# Engineering a minibinder against RlpA

The target was the endolytic peptidoglycan transglycosylase RlpA from Pseudolabrys sp. Root1462.

Target sequence: MTGLIGGATSESGIASTYAGGLTASGEKARPGGASAAHRSIAFGTMVRVTNRANGKSVIVRINDRGPFVRGRIIDLMPATARKLGFSGLTPVTIVIVSLP

Starting binder sequence: DPEKRRFRRLLRRMLRRARRVLRRARRVLRRDPDDKKARQQVRIVHAQLRVVEKMRKAAADEPDPDYEAMIAFLEMFIAWLDAQ

In silico complex, binder last:
């Protein structure tokens, strides 16, 4: 069973960014990559992240844990934040699009 | 702050458990460097300690750290450590 915590198909909250490095899955997250951190979604899950401020979307792969700040649900690579058109924080909806 | 105190207690408990698992896994690896289970135990513990460092930074630097989420993570990790 690949993670049940993301069992609901969508979740809304705040996205932030981080620099990456060695992740909870054992993989390295590169700032130019398309990986992301979530508190509980199973590693390898693909999610669509939609920036609610502008409607832009990207698909990312969960390979890390966090963030641990109230209201934040996903931590993205800087390159992904650029594609989504934000810096700092943005409201997002995430939708699971495939399981590992 | 009761949540912050509980977070700190669980953090200490997690660290003691993690040290025990690492010590045992490293002993196995001295005898058999190719032991897959012990290699994976070391890898997992180090990766989870990196997540804990993200928690420490959030607790120190952010105005609204989510101690409930941190506690939930630590409880799951302690349960995993105890099963090793």
């Amino acid at each position: 069973m690949t993670g049940l915590i993301g069992g609901a198909t969508s979740e809304s909250g705040i996205a932030s960014t981080y620099a990456g490095g060695l992740t909870a899955s054992g993989e390295k997250a590169r700032p130019g990559g398309a990986s992301a951190a979530h508190r509980s979604i199973a590693f390898g899950t693909m999610v669509r992240v939609t920036n609610r401020a502008n409607g832009k979307s990207v698909i990312v792969r969960i390979n890390d844990r966090g963030p641990f700040v109230r209201g934040r649900i996903i931590d993205l690579m800087p390159a992904t934040a650029r594609k989504l058109g934000f810096s700092g924080l943005t409201p997002v909806t995430i939708v699971i699009v495939s399981l590992p | 702050d009761p949540e912050k105190r509980r977070f700190r207690r669980l953090l200490r408990r997690m660290l003691r458990r993690a040290r025990r698992v690492l010590r045992r896994a490293r002993r196995v690896l001295r005898r058999d460097p190719d032991d897959k289970k012990a290699r994976q135990q070391v890898r997992i513990v180090h990766a989870q300690l990196r997540v804990v460092e993200k928690m420490r930074k959030a607790a120190a630097d952010e105005p609204d750290p989510d101690y409930e989420a941190m506690i939930a993570f630590l409880e799951m990790f302690i349960a995993w450590l105890d099963a090793q």

Every structure and every effect on binding described here was computed, not measured.

## 1. R50Q/P65D

The R50Q/P65D variant was predicted to bind far less tightly than the starting design, which remained the running best. In binder helix 2, Gln50 rested against target Leu22 as arginine had. In the binder loop, Asp65 only skimmed the target, like proline before it, but its neighbors Asp64 and Asp66 lost their salt bridges to target Arg70. Replacing a rigid proline with another acid may have unsettled the loop, although the effects of the two mutations could not be separated.

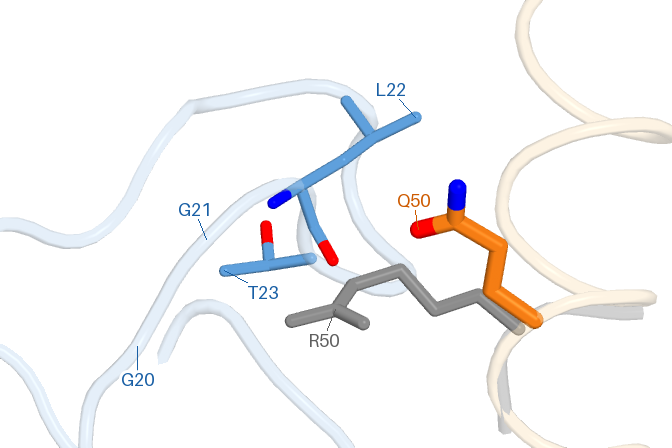
R50Q beside target Gly20, Gly21, Leu22 and Thr23, with the old side chain in gray, the new one in orange and target residues in blue. Only one of the repeated predictions is pictured each time, with dashes for its possible hydrogen bonds; the text follows the consensus of the predictions, so the two can differ.

## 2. E62R/D64E

The E62R/D64E variant was a weaker binder than the running best in the prediction and was dropped. Binder loop residue Glu62 had touched target Val69 and paired with target Arg72, whereas Arg62 held on to neither. Binder Glu64 preserved the aspartate's interactions with target Arg70, though binder Asp66 lost its salt bridge there. The charge reversal at position 62 was the likelier cause, since it replaced an attraction to Arg72 with a like charge.

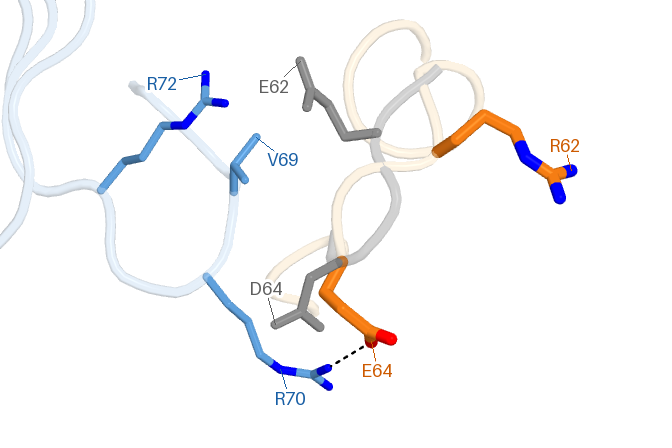
D64E and E62R with target Val69, Arg70 and Arg72.

## 3. R50N

In predicted binding, the R50N variant was improved. Where the long arginine in binder helix 2 had leaned against target Leu22, asparagine formed a hydrogen bond to that residue's backbone. Binder Gln48 also gained a hydrogen bond to the backbone of target Ala24. The short amide apparently had a suitable reach for the main chain of this target loop, making a bond that the longer glutamine had not. R50N was carried forward.

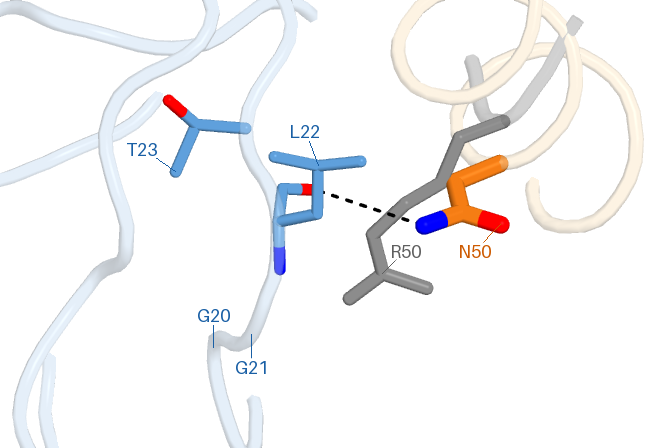
R50N with target Gly20, Gly21, Leu22 and Thr23.

## 4. V42I/V51I/F73I

In terms of modelled binding, V42I/V51I/F73I made the binder inferior to the running best. In helix 2, position 42 stayed off the interface, and Ile51 kept valine's contacts with target Ala24, Arg65 and Phe68. In helix 3, Ile73 reached Phe68 but lost phenylalanine's contact with Arg65. Binder Gln48 and Lys54 lost hydrogen bonds to the target backbone, and gains that included a salt bridge from binder Glu3 to target Arg70 did not compensate. The reshaped hydrophobic patch may have seated helix 2 less well. None of the mutations was kept.

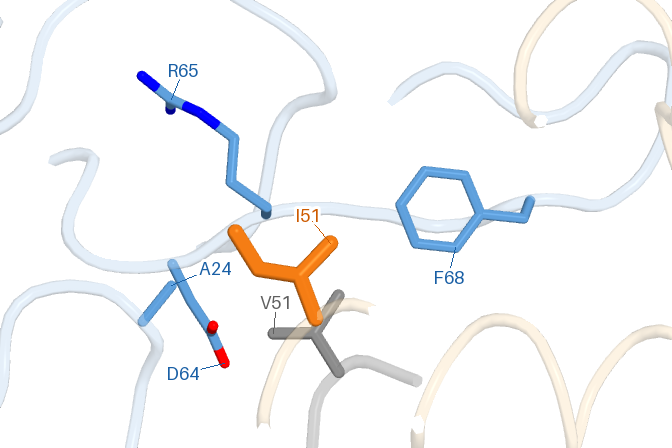
V51I with target Ala24, Asp64, Arg65 and Phe68.

## 5. H46L

The main point about H46L was that it left the predicted interaction essentially alone. Histidine at this position in binder helix 2 only grazed target Leu22, and leucine did the same. With so little surface shared, the more hydrophobic side chain presumably had little to add. The running best retained His46.

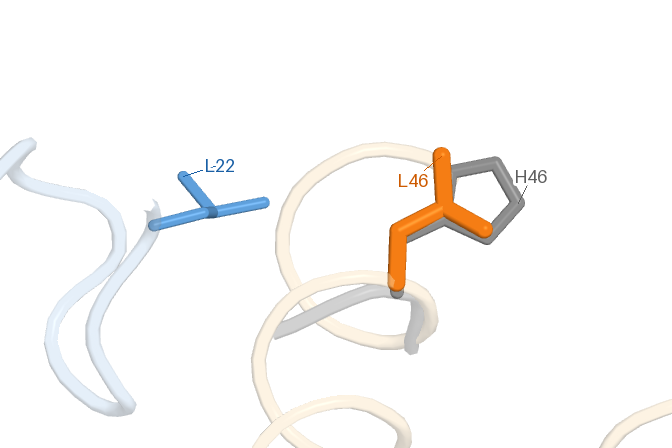
H46L with target Leu22.

## 6. N50A/A58G/M70R

The binder was changed by N50A/A58G/M70R, and what followed for computed binding was impairment. In helix 2, Ala50 touched target Leu22 but could not reproduce asparagine's hydrogen bond, while Gly58 gave up light contact with target Phe68 and Val69. In helix 3, Arg70 lay against Phe68 as methionine had and added a hydrogen bond to its backbone. The missing amide, a helix-weakening glycine or a charge beside the aromatic ring could each have contributed. The variant was discarded.

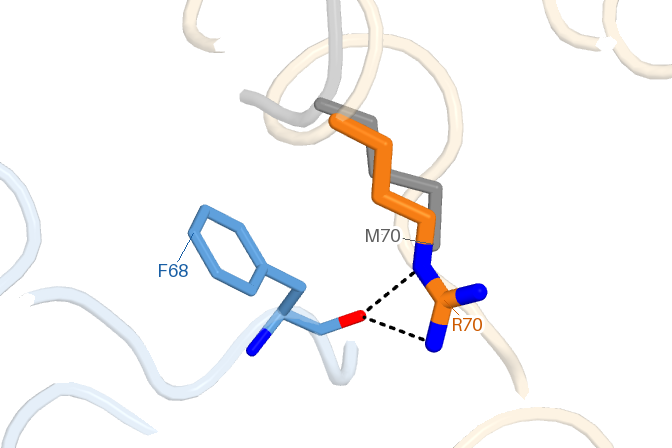
M70R with target Phe68.

## 7. Q40R/K54R

The Q40R/K54R variant was predicted to bind more tightly than the running best. Both positions lay in binder helix 2, but residue 40 had no lasting partner on the target before or after. Arg54 kept lysine's salt bridge to target Asp64 and its hydrogen bond to the backbone of target Arg65. It also lay against target Tyr18, which lysine in the running best did not. A broad, flat guanidinium group suits both carboxylates and aromatic rings, making K54R the plausible source of the gain, though it was not tested alone. Both mutations were carried forward.

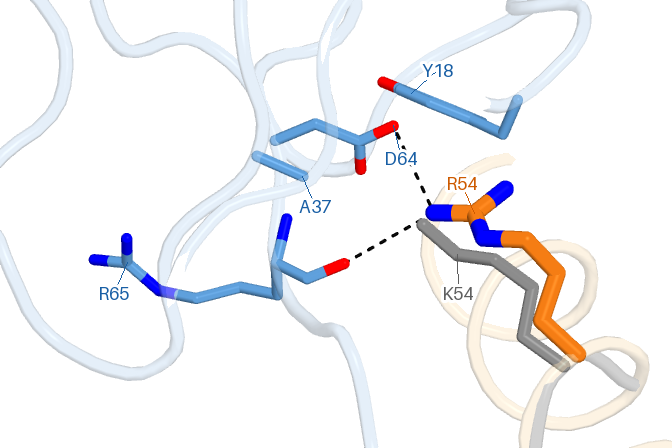
K54R with target Tyr18, Ala37, Asp64 and Arg65.

## 8. M76E

The M76E variant was much the same as the running best in predicted binding. Neither methionine nor glutamate at this position in binder helix 3 engaged the target, which probably explained why the new charge was tolerated. The mutation was not retained.

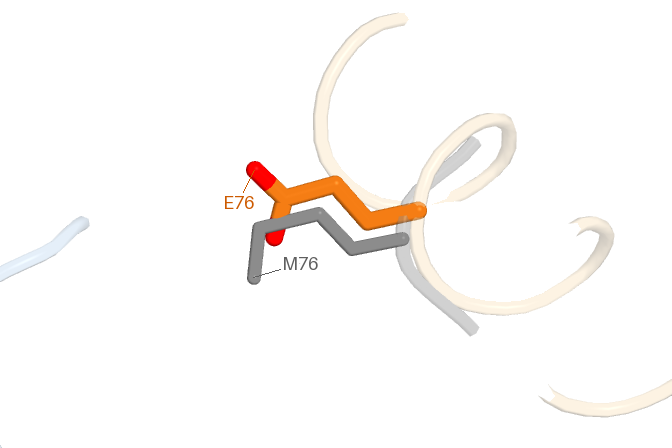
M76E, with no target residue near enough to be drawn.

## 9. Q48N/A58V/M70I

In modelled binding, the Q48N/A58V/M70I variant was impaired. Shortening Gln48 in binder helix 2 removed its packing and hydrogen bond with target Ala24. Further along that helix, Val58 made fuller contact with target Phe68 and Val69 than alanine had, and Ile70 in helix 3 stayed against Phe68. The backbone of binder Pro65 gained a hydrogen bond to target Arg70, but binder Asn50 lost its bond to target Leu22, and binder Asp66 parted from Val69. Added bulk at one end of the interface may have loosened the other. The variant was set aside.

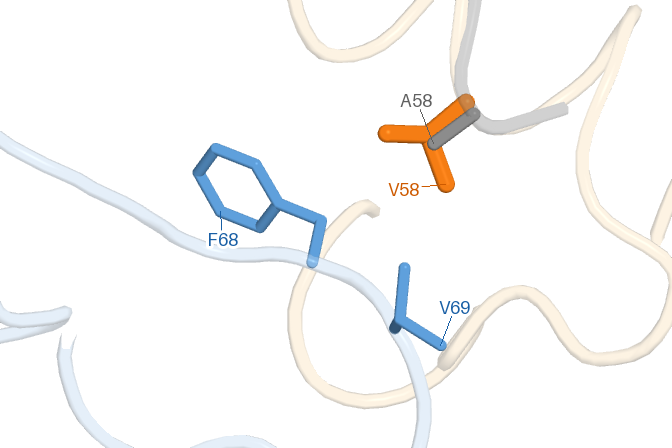
A58V with target Phe68 and Val69.

## 10. M70W

In terms of expected binding, M70W made the binder far inferior to the running best, and it was rejected. Tryptophan in binder helix 3 kept methionine's contact with target Phe68 and added a hydrogen bond to its backbone, while binder Val51 lost contact with target Arg65. These changes did not readily explain so large a decline. Possibly the rigid indole fitted poorly where flexible methionine could adapt.

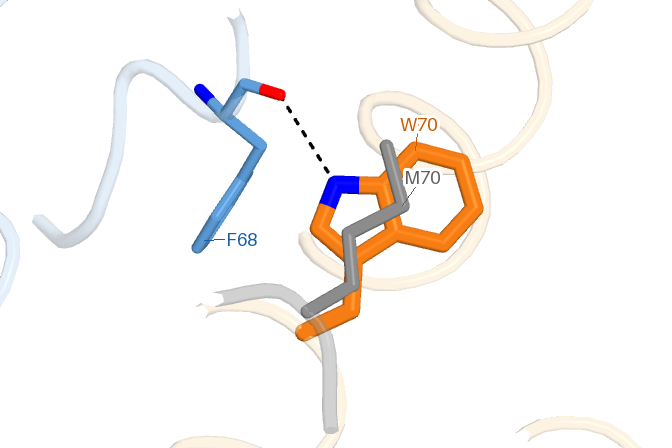
M70W with target Phe68.

## 11. R8L/E68P

The thing to note about R8L/E68P was that it left the computed interaction about as strong as before. Position 8 in binder helix 1 remained out of contact. In helix 3, Pro68 brushed target Arg70, whereas glutamate had had no stable partner. Binder Asp66 lost its salt bridge to Arg70, suggesting that this pairing was dispensable. Neither mutation was kept.

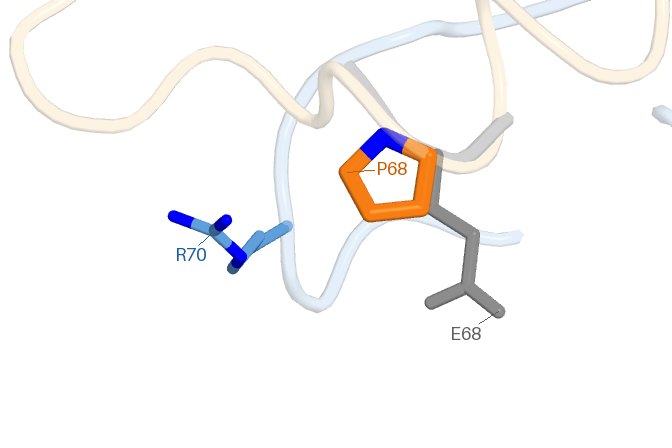
E68P with target Arg70.

## 12. H46L/A47G/F77A

The binder was changed by H46L/A47G/F77A, and the predicted result was enhanced binding. In helix 2, Leu46 settled against target Leu22, which histidine had only grazed, while Gly47 kept just a trace of alanine's contact with target Leu22 and Ala24. Position 77 in helix 3 stayed clear of the target. Binder Arg43 gained contact with target Gly26, while binder Gln48 and Val51 let go of Ala24.

Because H46L alone had been neutral in an earlier background, the gain probably depended on its surroundings. Removing the methyl group at position 47 may have let the helix sit differently against the target loop. All three mutations were carried forward.

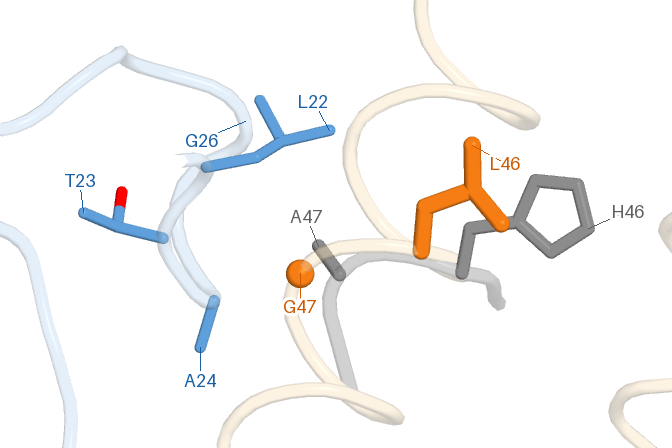
A47G and H46L with target Leu22, Thr23, Ala24 and Gly26.

## 13. M14F/M55I

The M14F/M55I variant was expected to bind about as tightly as the running best. Position 14 in binder helix 1 did not engage the target with either side chain. In helix 2, Ile55 took over methionine's contact with target Phe68, suggesting that another hydrophobic residue of similar size could serve there. The running best was unchanged.

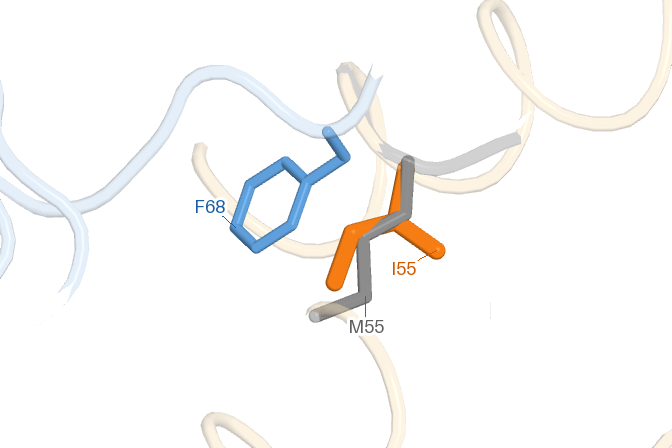
M55I with target Phe68.

## 14. D1S/P2A

The D1S/P2A variant was essentially no different from the running best in computed binding. These residues, at the binder's amino terminus and the start of helix 1, formed no persistent contact with the target before or after mutation. The variant was not adopted.

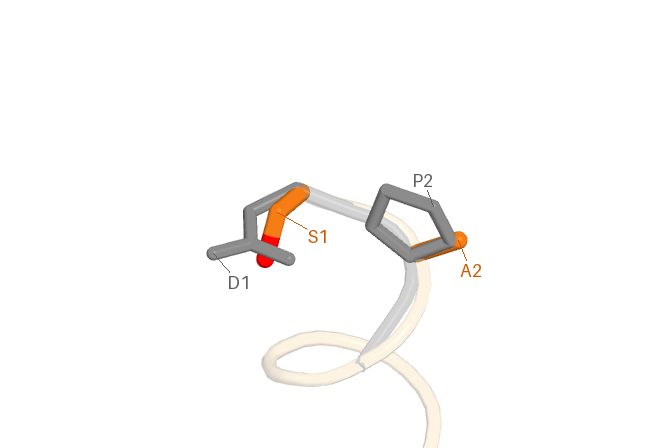
D1S and P2A, with no target residue near enough to be drawn.

## 15. V51E

In predicted binding, the V51E variant was severely impaired. Valine in binder helix 2 had nestled against target Arg65 and Phe68. Glutamate still touched Arg65 but lost Phe68 and brought a negative charge close to target Asp64. Repulsion and the loss of hydrophobic contact probably acted together, so a nearby arginine was not enough to make the site suitable for an acid. Val51 was retained.

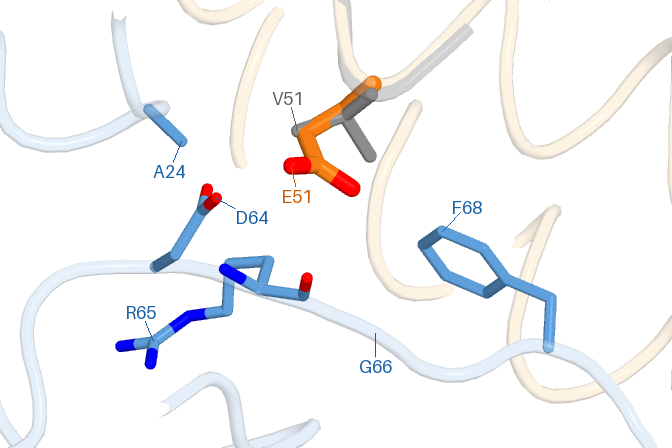
V51E with target Ala24, Asp64, Arg65, Gly66 and Phe68.

## 16. R43H/F73W

In terms of modelled binding, R43H/F73W left the binder on par with the running best. In helix 2, His43 stayed against target Gly26 but lacked arginine's hydrogen bond to that backbone and its contact with target Leu22. In helix 3, Trp73 spanned target Arg65 and Phe68, as phenylalanine had and isoleucine had not. An aromatic face therefore seemed to suit position 73. Neither mutation was carried forward.

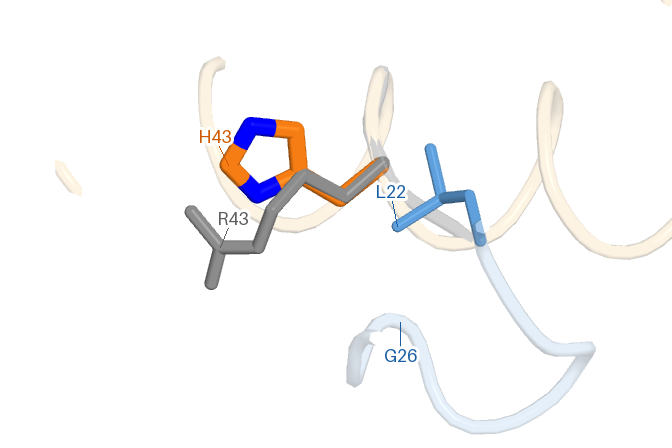
R43H with target Leu22 and Gly26.

## 17. D64E/A69W

The main point about D64E/A69W was that it hardly altered the predicted strength of the interaction. Glu64 in the binder loop again reproduced aspartate's contacts with target Arg70. In helix 3, Trp69 extended beyond alanine's contact with target Arg39 to reach target Ser40 and Phe68, while binder Asp66 traded packing against Arg39 for Phe68. The wider contact brought no net benefit, and the variant was not kept.

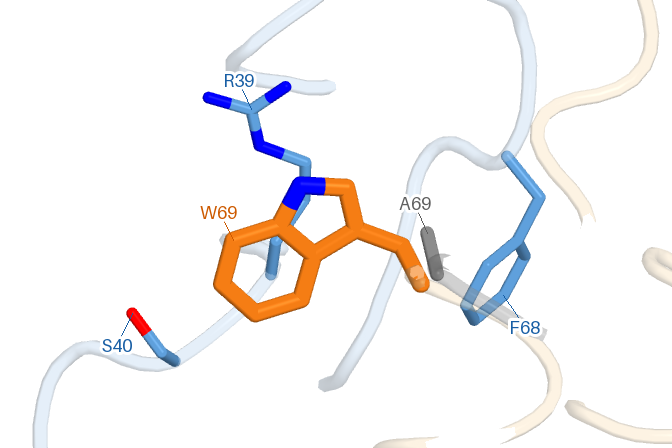
A69W with target Arg39, Ser40 and Phe68.

## 18. V51Y

The binder was changed by V51Y, and what followed was a large loss of predicted binding. Tyrosine in helix 2 kept valine's contacts with target Arg65 and Phe68 and also reached target Ala24, so lost contacts did not explain the result. The ring may simply have been too large for a site that accommodated valine. The mutation was discarded.

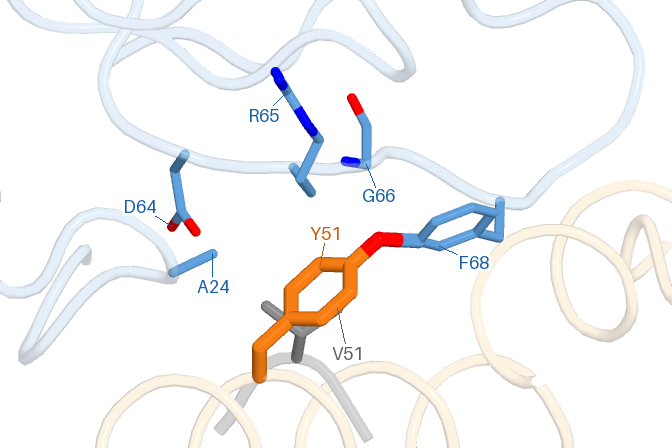
V51Y with target Ala24, Asp64, Arg65, Gly66 and Phe68.

## 19. R43N/D64Y/P65V

The R43N/D64Y/P65V variant was computed to bind about as tightly as the running best. Asn43 in binder helix 2 still met target Leu22 and Gly26, without arginine's hydrogen bond. In the binder loop, Tyr64 lost the salt bridge to target Arg70 but kept the packing and the bond between their backbones. Val65 remained as peripheral as proline, and binder Asp66 lost contact with target Val69. Charge at binder position 64 thus appeared unnecessary. The variant was not adopted.

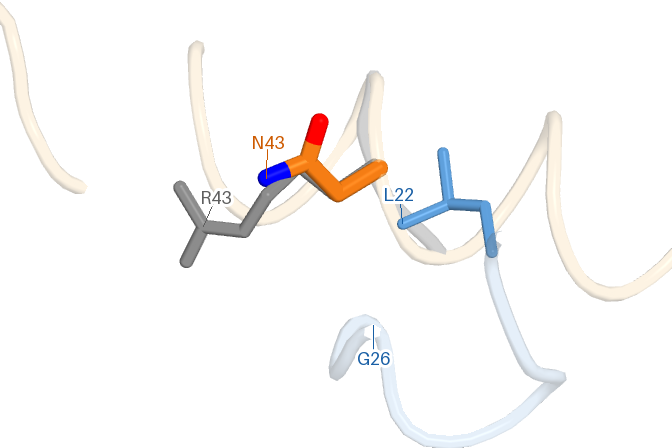
R43N with target Leu22 and Gly26.

## The resulting design

The best design overall was variant 12, which carried Q40R/H46L/A47G/R50N/K54R/F77A relative to the start. It was predicted to bind far better than the starting design, and its interface was modelled with confidence.

Final binder sequence: DPEKRRFRRLLRRMLRRARRVLRRARRVLRRDPDDKKARRQVRIVLGQLNVVERMRKAAADEPDPDYEAMIAFLEMAIAWLDAQ

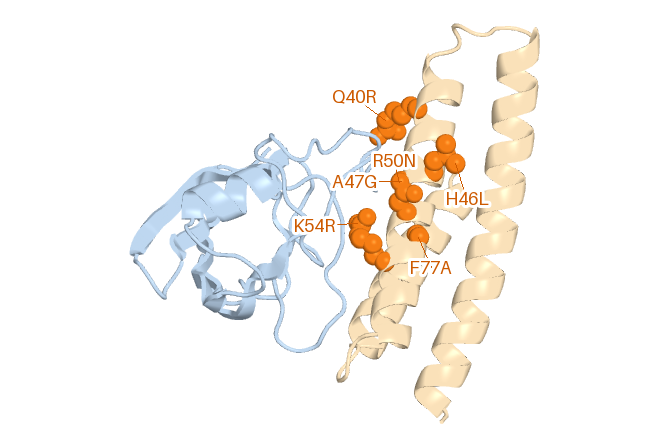
The whole final complex, with the target in pale blue, the binder in pale orange and side chains that differ from the start as orange spheres.

## What this target wants from a binder

The predictions favored a closely fitted hydrophobic patch around target Phe68 and Arg65. On the binder, this meant a small valine at position 51, methionine or isoleucine at 55, methionine at 70 and an aromatic ring at 73. Beside that patch, binder Arg54 engaged target Tyr18, Asp64 and the Arg65 backbone. Along the target loop from Leu22 to Gly26, the short amide of binder Asn50 gave the only gain traced to a single mutation. Binder Leu46 and Gly47 were favored as part of a combination, and position 43 tolerated several polar residues.

The binder loop met a basic surface, with Glu62 paired to target Arg72 and Asp66 to target Arg39. The backbones of binder residues 64 and 66 bonded to those of target Arg70 and Phe68, respectively, and the side chain at 64 could vary.

The predictions argued most clearly against an acid or a large ring at binder position 51 and against tryptophan at 70. Reversing the charge at 62, placing aspartate at 65 and replacing Asn50 were also suspect, though each was seen only alongside other mutations. Changes away from the interface generally did little, and extra contacts from larger side chains were no guarantee of stronger predicted binding.